Mutating a nanobody against a TNase-like domain-containing protein

The target is a TNase-like domain-containing protein from Pseudomonadota: MRTGTAKKALFRSAFLFLALLPAAAFGDAAETVRVEYVLDGDSLVLDDGREVRLIGINAPEFGRDGAPHQPLAVEARAELARLAHGARVTLELDRELRDRYGRLLAHVRLADGTSIQETMLRRGLAWAIVIPPNLARLKERLAAENEARARQRGVWGRPDYAPVAAEKLTRADTGFRLVRGEIARVGHGRKMIFLDLAPRMALKVPRADWEKYFPGRPEDMVGRRVVARGWVTAHRDRLYLRVQHPSVLTLIE

The starting nanobody, numbered sequentially rather than by an antibody scheme: QLQLVESGGGLVQAGGSLRLSCTASGSTYNMGWFRQGPGKEREFVAYIRKYNGDTYYADSVKGRFTISRDNAKNTLYLQMNSLKSEDTAVYYCAALDAGSSNVDMVWGKGTRVTVSS

Structure prediction before any mutation:
Amino acid sequence: MRTGTAKKALFRSAFLFLALLPAAAFGDAAETVRVEYVLDGDSLVLDDGREVRLIGINAPEFGRDGAPHQPLAVEARAELARLAHGARVTLELDRELRDRYGRLLAHVRLADGTSIQETMLRRGLAWAIVIPPNLARLKERLAAENEARARQRGVWGRPDYAPVAAEKLTRADTGFRLVRGEIARVGHGRKMIFLDLAPRMALKVPRADWEKYFPGRPEDMVGRRVVARGWVTAHRDRLYLRVQHPSVLTLIE
Amino acid sequence: QLQLVESGGGLVQAGGSLRLSCTASGSTYNMGWFRQGPGKEREFVAYIRKYNGDTYYADSVKGRFTISRDNAKNTLYLQMNSLKSEDTAVYYCAALDAGSSNVDMVWGKGTRVTVSS
């Protein structure tokens, strides 16, 4: 079964619509679809079987293999289902169309134009994530998240999700986290810049992403105290958190 | 082109069990089962992600149905236990085509399951 890519061309020629839909002035990738099922707080299945991964957010995860669900995972799925289950929504594609797992990457709007991503962030039921090149509407997502943080909604009001000091992390602490620390030094690899937060913990920034998105030099970060969000991974006896955009670093002090 | 062939449908008494199979002719990413009951629209039943094995179920089948995949046989299964009359439907296998640059969704022709009281 195929979904109608041809429908996009028809909507792109609606330039005489000046007053119709400001959001419809997005590029050529808008598509109206029906959501068949909500998998979790950041993934949908469409009535044509395609899986959609919501661009720019990460929701708390359900547990696997008998492990408990992360706090608010059930609530995040429930809110996304309340918004989208059985509904017609608009998918808006960005620069990168699919992830390495074959999922369609999209911004999703309700029939009234409301962004699903912004709604989930404003409720504190997801964290903003930033993975270039899919940067459309980043400012709006960050503003929605900041509102939730300021009001301690959802994940922002739970001690379970408080930032963890980098020096207290162990190899058992992989996965999506907020990590705090002071940048002690900068390391330079061939394709990566490392910002050391602890003897065995560093932020890693692809050099190309530093050059494109970050102000100043990496060395300007030494001595700065930060909270970073992202996935903690282990390699040998070290822990890393990939950062691809300055928006996921919060300067403190 | 990726082909999906379902089998295992049939007539079964309420409370009984049935196992559906779906064999793929080529490489797939995520796979799932959908069903269409009499006079109803097609609906989601179960889904499995290839890269980590995560499984998802519609609320109406959770606890009764189990989706699984045998990568060596390139075959998707649906074990259906404690069947009810409302499970009567044509069951469709669906898969993301890993051999396609667009990663298109491919559907099988379906296998009919009838649950009699």

All structures and binding effects described here are computed predictions, not experimental measurements.

Step 1. Q: What do Y51F and Y56I, in the binder's CDR2 region, do together? A: The pair is computed to be strongly unfavorable. In the parent, binder Y51 rests against target Y101, and binder Y56 against target L39. One mutation removes a hydroxyl and the other trades a ring for a branched chain. The variant cannot be placed reliably on the target, so the two effects remain unresolved.

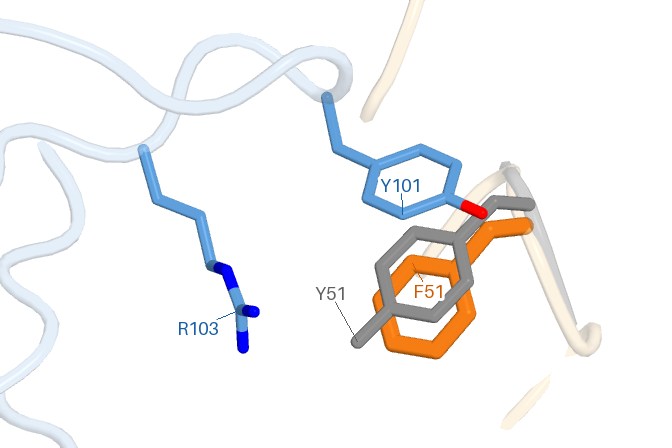
Binder Y51F near target Y101 and R103, with the old side chain gray, the new one orange and target residues blue. Only one of the repeated predictions is pictured each time, with dashes for its possible hydrogen bonds; the text goes by what most predictions agree on, which may be fewer bonds.

Step 2. Q: How does the binder fare with Y51L plus V103D in CDR3? A: It is predicted to bind worse, and its position on the target becomes uncertain. Leucine removes the ring that meets target Y101, while aspartate puts a charge where valine lies against target R98 and G102. Either could disturb packing along this target loop.

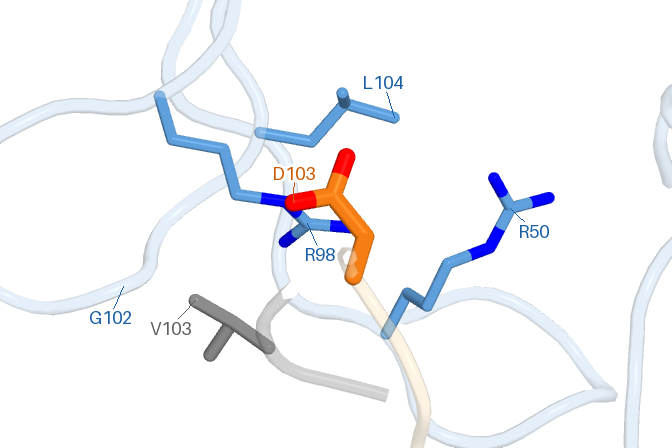
Binder V103D, overlaid on the parent's pose, with target R50, R98, G102 and L104.

Step 3. Q: What about Y51M with N102W? A: This variant underperforms in silico, with no dependable binding geometry. Methionine gives up the aromatic contact with target Y101. Binder N102 hydrogen-bonds to target R98 through the backbone, a bond tryptophan could keep in principle, although its bulk may reshape CDR3.

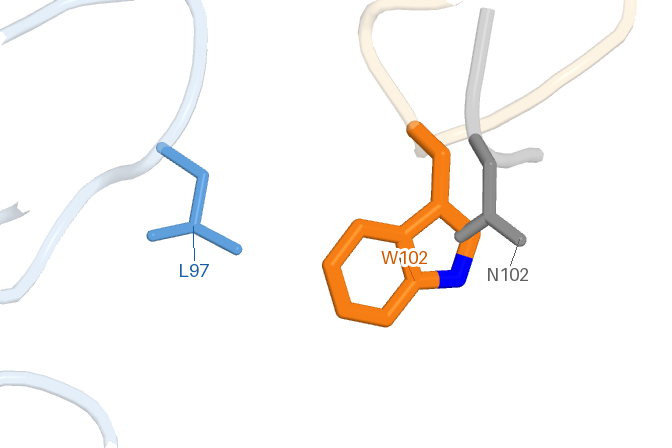
Binder N102W beside target L97.

Step 4. Q: What happens with Y47K, at the edge of CDR2, and M105I in CDR3? A: They are predicted to destabilize the complex greatly. Binder Y47 lies against target L39 and E51 and hydrogen-bonds to the latter, while binder M105 covers target G49. Lysine might seem a natural partner for glutamate, but it lacks tyrosine's flat packing surface. Without a reliable model of the variant, neither mutation can be singled out.

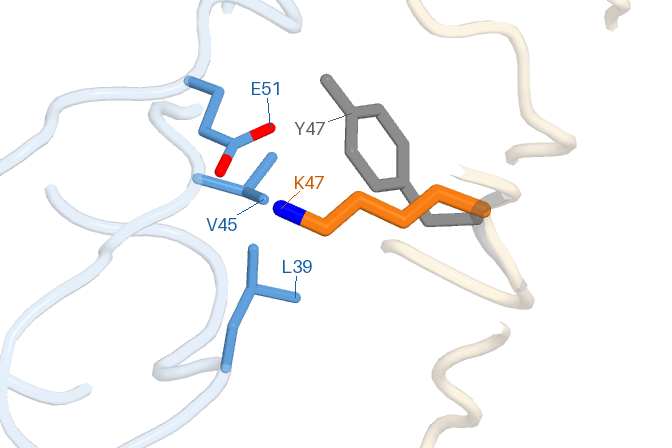
Binder Y47K, superimposed on the parent's pose, with target L39, V45 and E51.

Step 5. Q: What does M105Y do alone? A: It is computed to be unfavorable, so the starting design remains the parent. A rigid ring may fit less easily over target G49 than flexible methionine does in this particular parent. The variant's placement is too uncertain to confirm that.

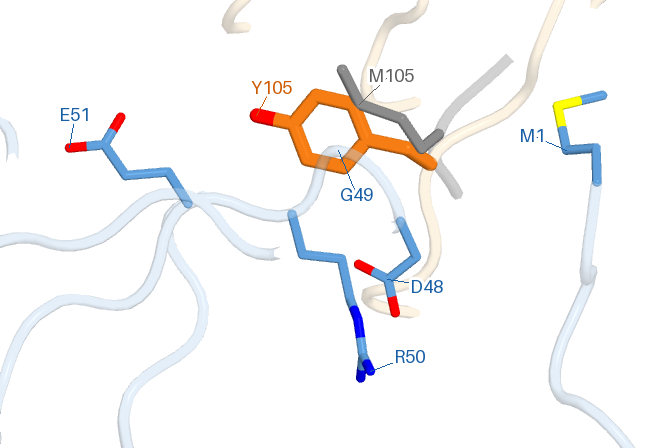
Binder M105Y with target M1, D48, G49, R50 and E51.

Step 6. Q: What is the effect of D54W in CDR2? A: The variant is predicted to bind far better and becomes the parent. Aspartate packs against target R64 and forms a salt bridge with it. Tryptophan loses the bridge but keeps the packing, and its broad ring plausibly suits arginine's flat guanidinium group. Elsewhere, binder R42 gains a hydrogen bond to the backbone of target D47, binder Y51 gains one to target R103, and binder L96 meets target G102. Part of the benefit may therefore come from better seating of the whole nanobody.

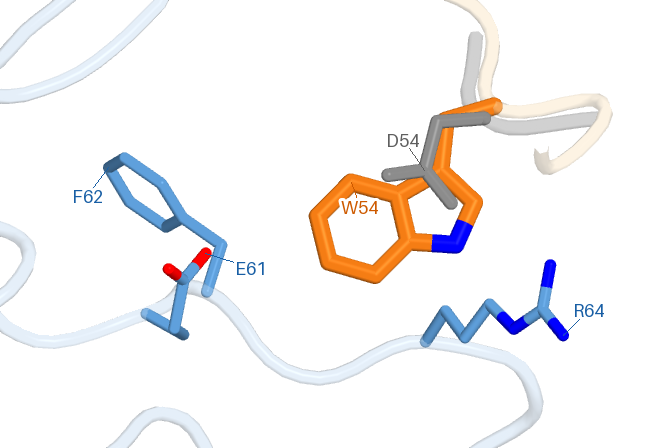
Binder D54W with target E61, F62 and R64.

Step 7. Q: How do Y29F in CDR1 and L96G in CDR3 compare with the parent? A: The pair outperforms it in silico, and both mutations are carried forward. Binder F29 keeps tyrosine's contacts with target Y101 and G102 and also reaches target R98. Binder G96 gives up leucine's contact with target G102, while binder Y47 now meets target V45 and binder W54 meets target F62. Removing a hydroxyl and a bulky side chain may let the loops settle differently, but the credit cannot be divided.

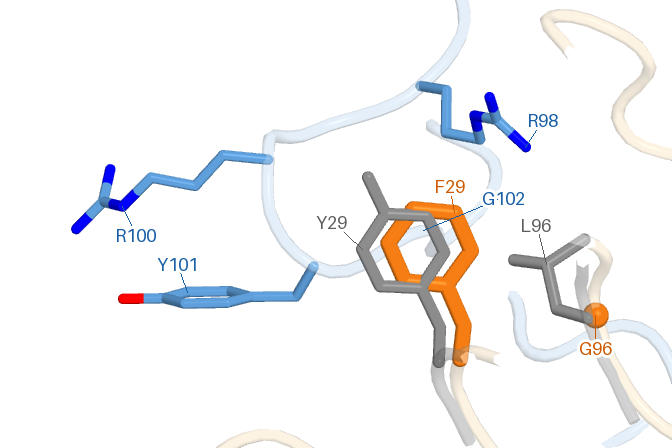
Binder Y29F and L96G with target R98, R100, Y101 and G102.

Step 8. Q: What follows from S101E and V103W in CDR3? A: Together they are predicted to destabilize the complex. Binder S101 only grazes target R98, and glutamate finds no lasting partner despite that nearby positive charge. Binder V103 touches target R98 and L104, whereas the larger tryptophan keeps only R98. The backbone hydrogen bond from binder S100 to target R98 also disappears, suggesting a shifted loop.

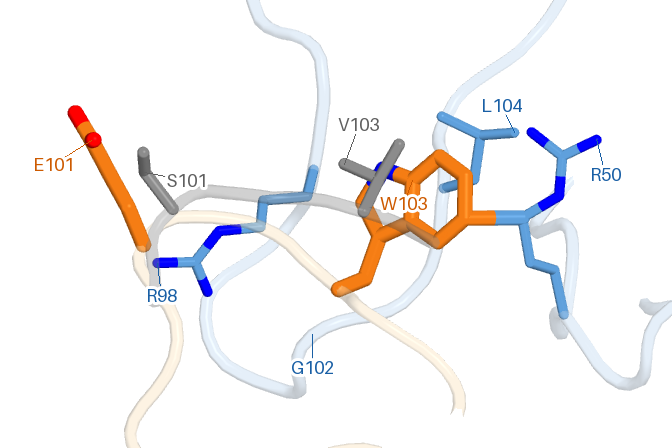
Binder V103W and S101E with target R50, R98, G102 and L104.

Step 9. Q: What if V103A is combined with M105Y? A: The combination is predicted to bind far worse. Binder A103 retains target R98 but loses L104, and binder W54 loses target F62. Binder Y105 lies against target G49 and R50, just as methionine does. These modest contact changes do not readily explain so large a drop.

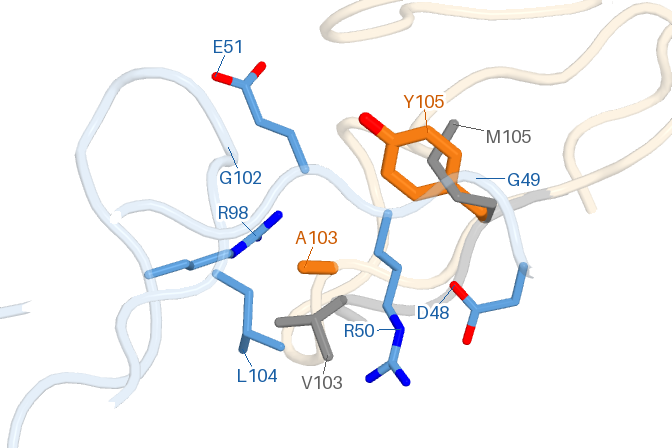
Binder M105Y and V103A with target D48, G49, R50, E51, R98, G102 and L104.

Step 10. Q: And V103A by itself? A: It is computed to be about neutral, and the parent keeps valine. The shorter alanine again touches target R98 without reaching L104. That hydrophobic contact thus appears dispensable when the rest of the parent is intact.

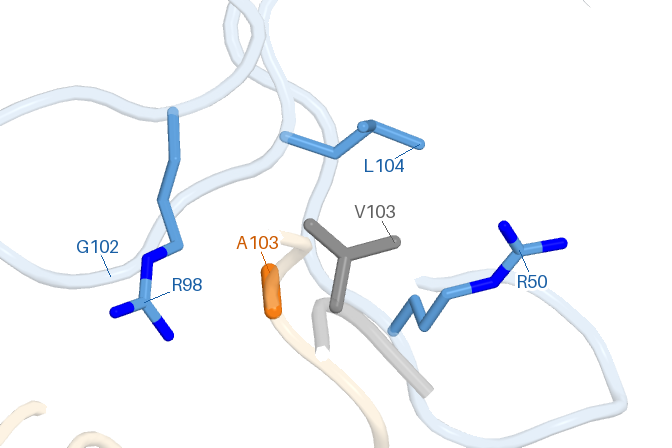
Binder V103A with target R50, R98, G102 and L104.

Step 11. Q: And M105Y by itself, on the current parent? A: It performs about the same in silico and is not kept. Tyrosine preserves the packing against target G49 and R50, and binder D104 gains a salt bridge to target R50 without a net benefit. Two individually tolerated mutations are therefore costly together in step 9. The contrast with step 5 also shows that a mutation's effect depends on its parent.

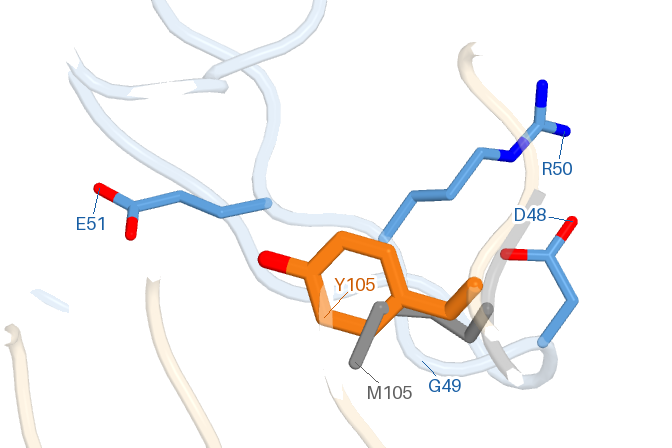
Binder M105Y with target D48, G49, R50 and E51.

Step 12. Q: What comes of introducing aspartates through F29D and W54D? A: The result is computed to be unfavorable. Both form salt bridges, binder D29 with target R98 and binder D54 with target R64. However, the packing of binder F29 against target R98, Y101 and G102 is gone, as is that of binder W54 against target F62 and R64. Ring surface seems worth more here than charge pairing, perhaps because exposed salt bridges compete with water.

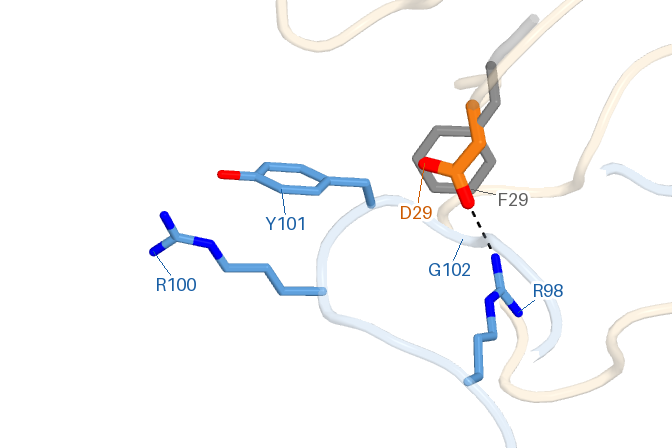
Binder F29D with target R98, R100, Y101 and G102.

Step 13. Q: How does A98P in CDR3 affect the design? A: Predicted binding is essentially unchanged, and alanine stays. It has no persistent target contact, while proline just brushes target R98. The backbone hydrogen bond between binder N102 and target R98 is lost, so that bond may matter little, or proline's stiffness may offset its loss.

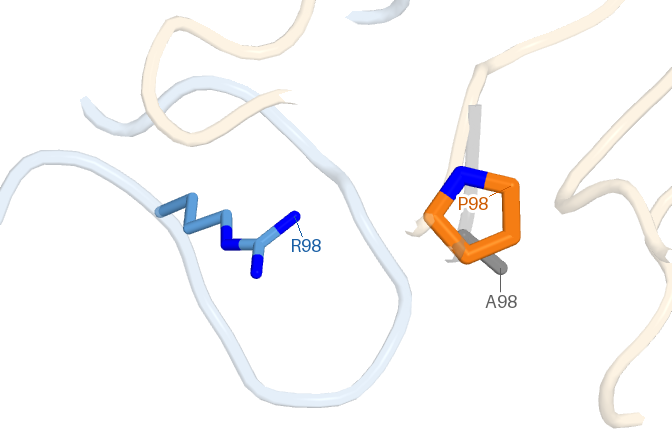
Binder A98P beside target R98.

Step 14. Q: What do R49W in CDR2 and M105Q in CDR3 bring? A: They are predicted to destabilize the complex severely, and no trustworthy pose emerges. In the parent, binder R49 forms salt bridges with target D40 and E51 and a hydrogen bond with target S43, despite sitting near the like charge of target R103. Tryptophan cannot supply that charge pairing. Glutamine also puts a polar amide where methionine meets target G49 and R50, and may share the blame.

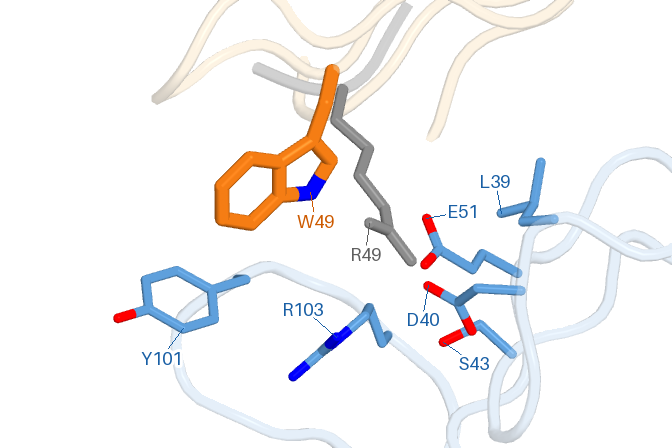
Binder R49W, overlaid on the parent's pose, with target L39, D40, S43, E51, Y101 and R103.

Step 15. Q: What does S100A do in CDR3? A: The variant matches the parent in silico and is not carried forward. Alanine keeps serine's hydrogen bond to target R98. Because this bond runs through the backbone, the serine hydroxyl appears unnecessary.

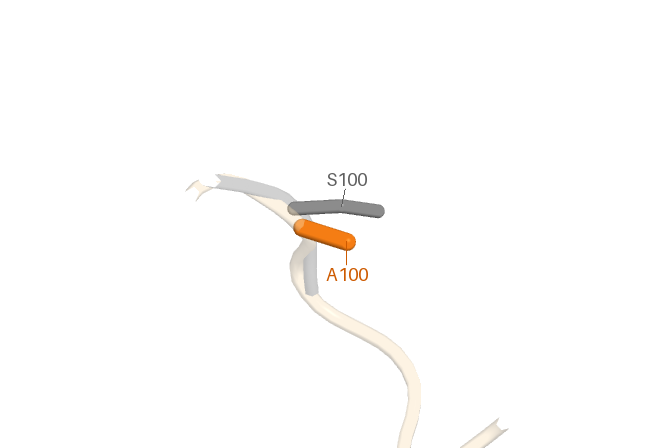
Binder S100A, with no target residue near enough to be drawn.

Step 16. Q: How does the pair R49Y and M105F turn out? A: It underperforms by a wide margin in silico, with no well-defined placement on the target. Tyrosine can hydrogen-bond, but it offers target D40 and E51 no positive charge. Phenylalanine changes the surface facing target G49 and R50. Since this parent tolerates tyrosine at binder position 105, losing the arginine is the likelier cause, although no step isolates it.

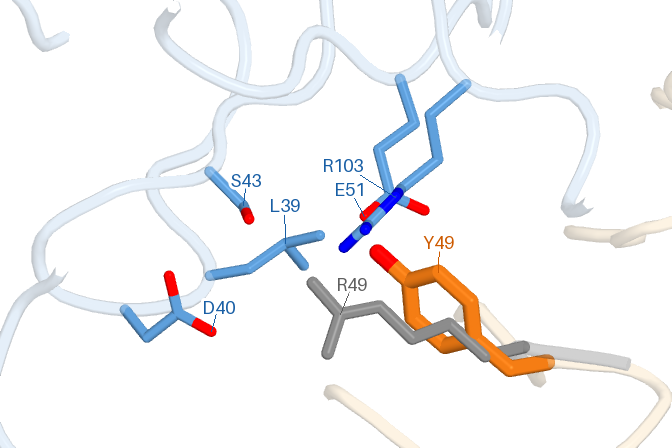
Binder R49Y, superimposed on the parent's pose, with target L39, D40, S43, E51 and R103.

Step 17. Q: What happens with S101G and N102G in CDR3? A: They are predicted to stabilize the complex, and both are kept. Binder position 101 trades a faint contact with target R98 for faint ones with target D99 and G102. Binder position 102 loses its backbone bond to target R98 and just skims target G102. Elsewhere, binder N30 gains a hydrogen bond to the backbone of target Y101, binder F44 meets target V45, and binder V103 meets target R50. Binder F34, Y47 and W54 lose touch with target G49, V45 and F62, respectively. The glycines contribute little surface, so their flexibility may be helping other residues to fit.

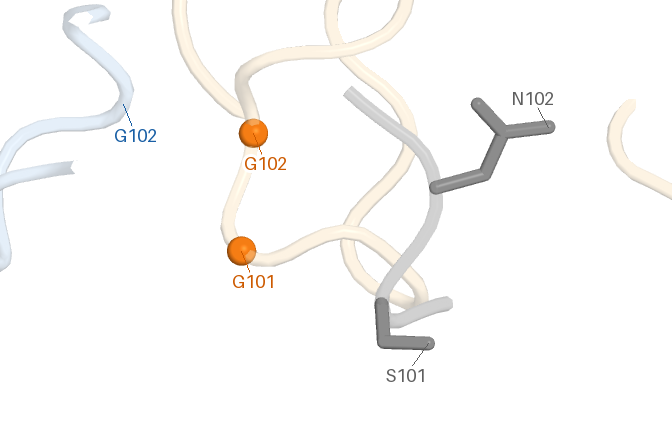
Binder S101G and N102G near target G102, with the old binder laid onto the new pose.

The best design overall carries Y29F, D54W, L96G, S101G and N102G. It has a confidently modelled interface and is predicted to bind far better than the starting nanobody.

Final sequence: QLQLVESGGGLVQAGGSLRLSCTASGSTFNMGWFRQGPGKEREFVAYIRKYNGWTYYADSVKGRFTISRDNAKNTLYLQMNSLKSEDTAVYYCAAGDAGSGGVDMVWGKGTRVTVSS

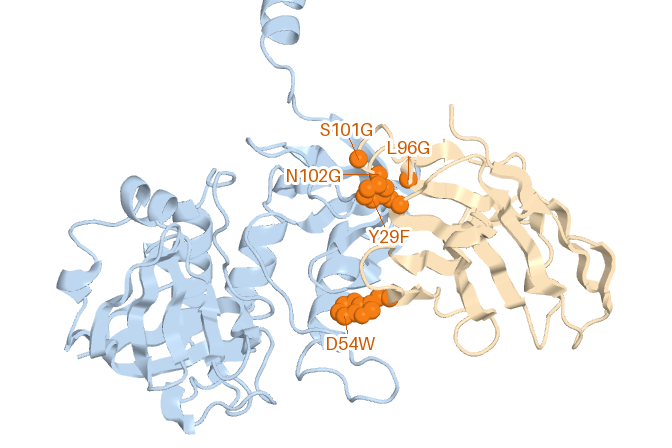
The whole final complex, with the target pale blue, the binder pale orange and the side chains that differ from the start as orange spheres.

What does this target want from a binder? The predictions favor aromatic surface against its arginine-bearing loops. The clearest case is binder W54 on target R64, the only gain traced to a single mutation. Binder F29 and Y51 both lie against target Y101, and Y51 also hydrogen-bonds to target R103.

On the target's strands, the predictions favor keeping binder F34, F44, Y47 and Y56 over the patch formed by target Y37, L39 and V45, with backbone hydrogen bonds from binder F44 and Y57 to target E36 and Y37. They also favor arginine at binder position 49, which pairs with target E51 and hydrogen-bonds to target S43 in the final model.

In the binder's CDR3, the favored design has glycines at 96, 101 and 102 and moderately sized hydrophobic residues at 103 and 105, both touching target R50. The predictions argue against swapping the rings at binder positions 29 and 54 for aspartates, and against combining V103A with M105Y. Replacing binder Y47, R49, Y51 or Y56, or putting aspartate or tryptophan at 103, also looks risky, although that evidence comes only from paired mutations.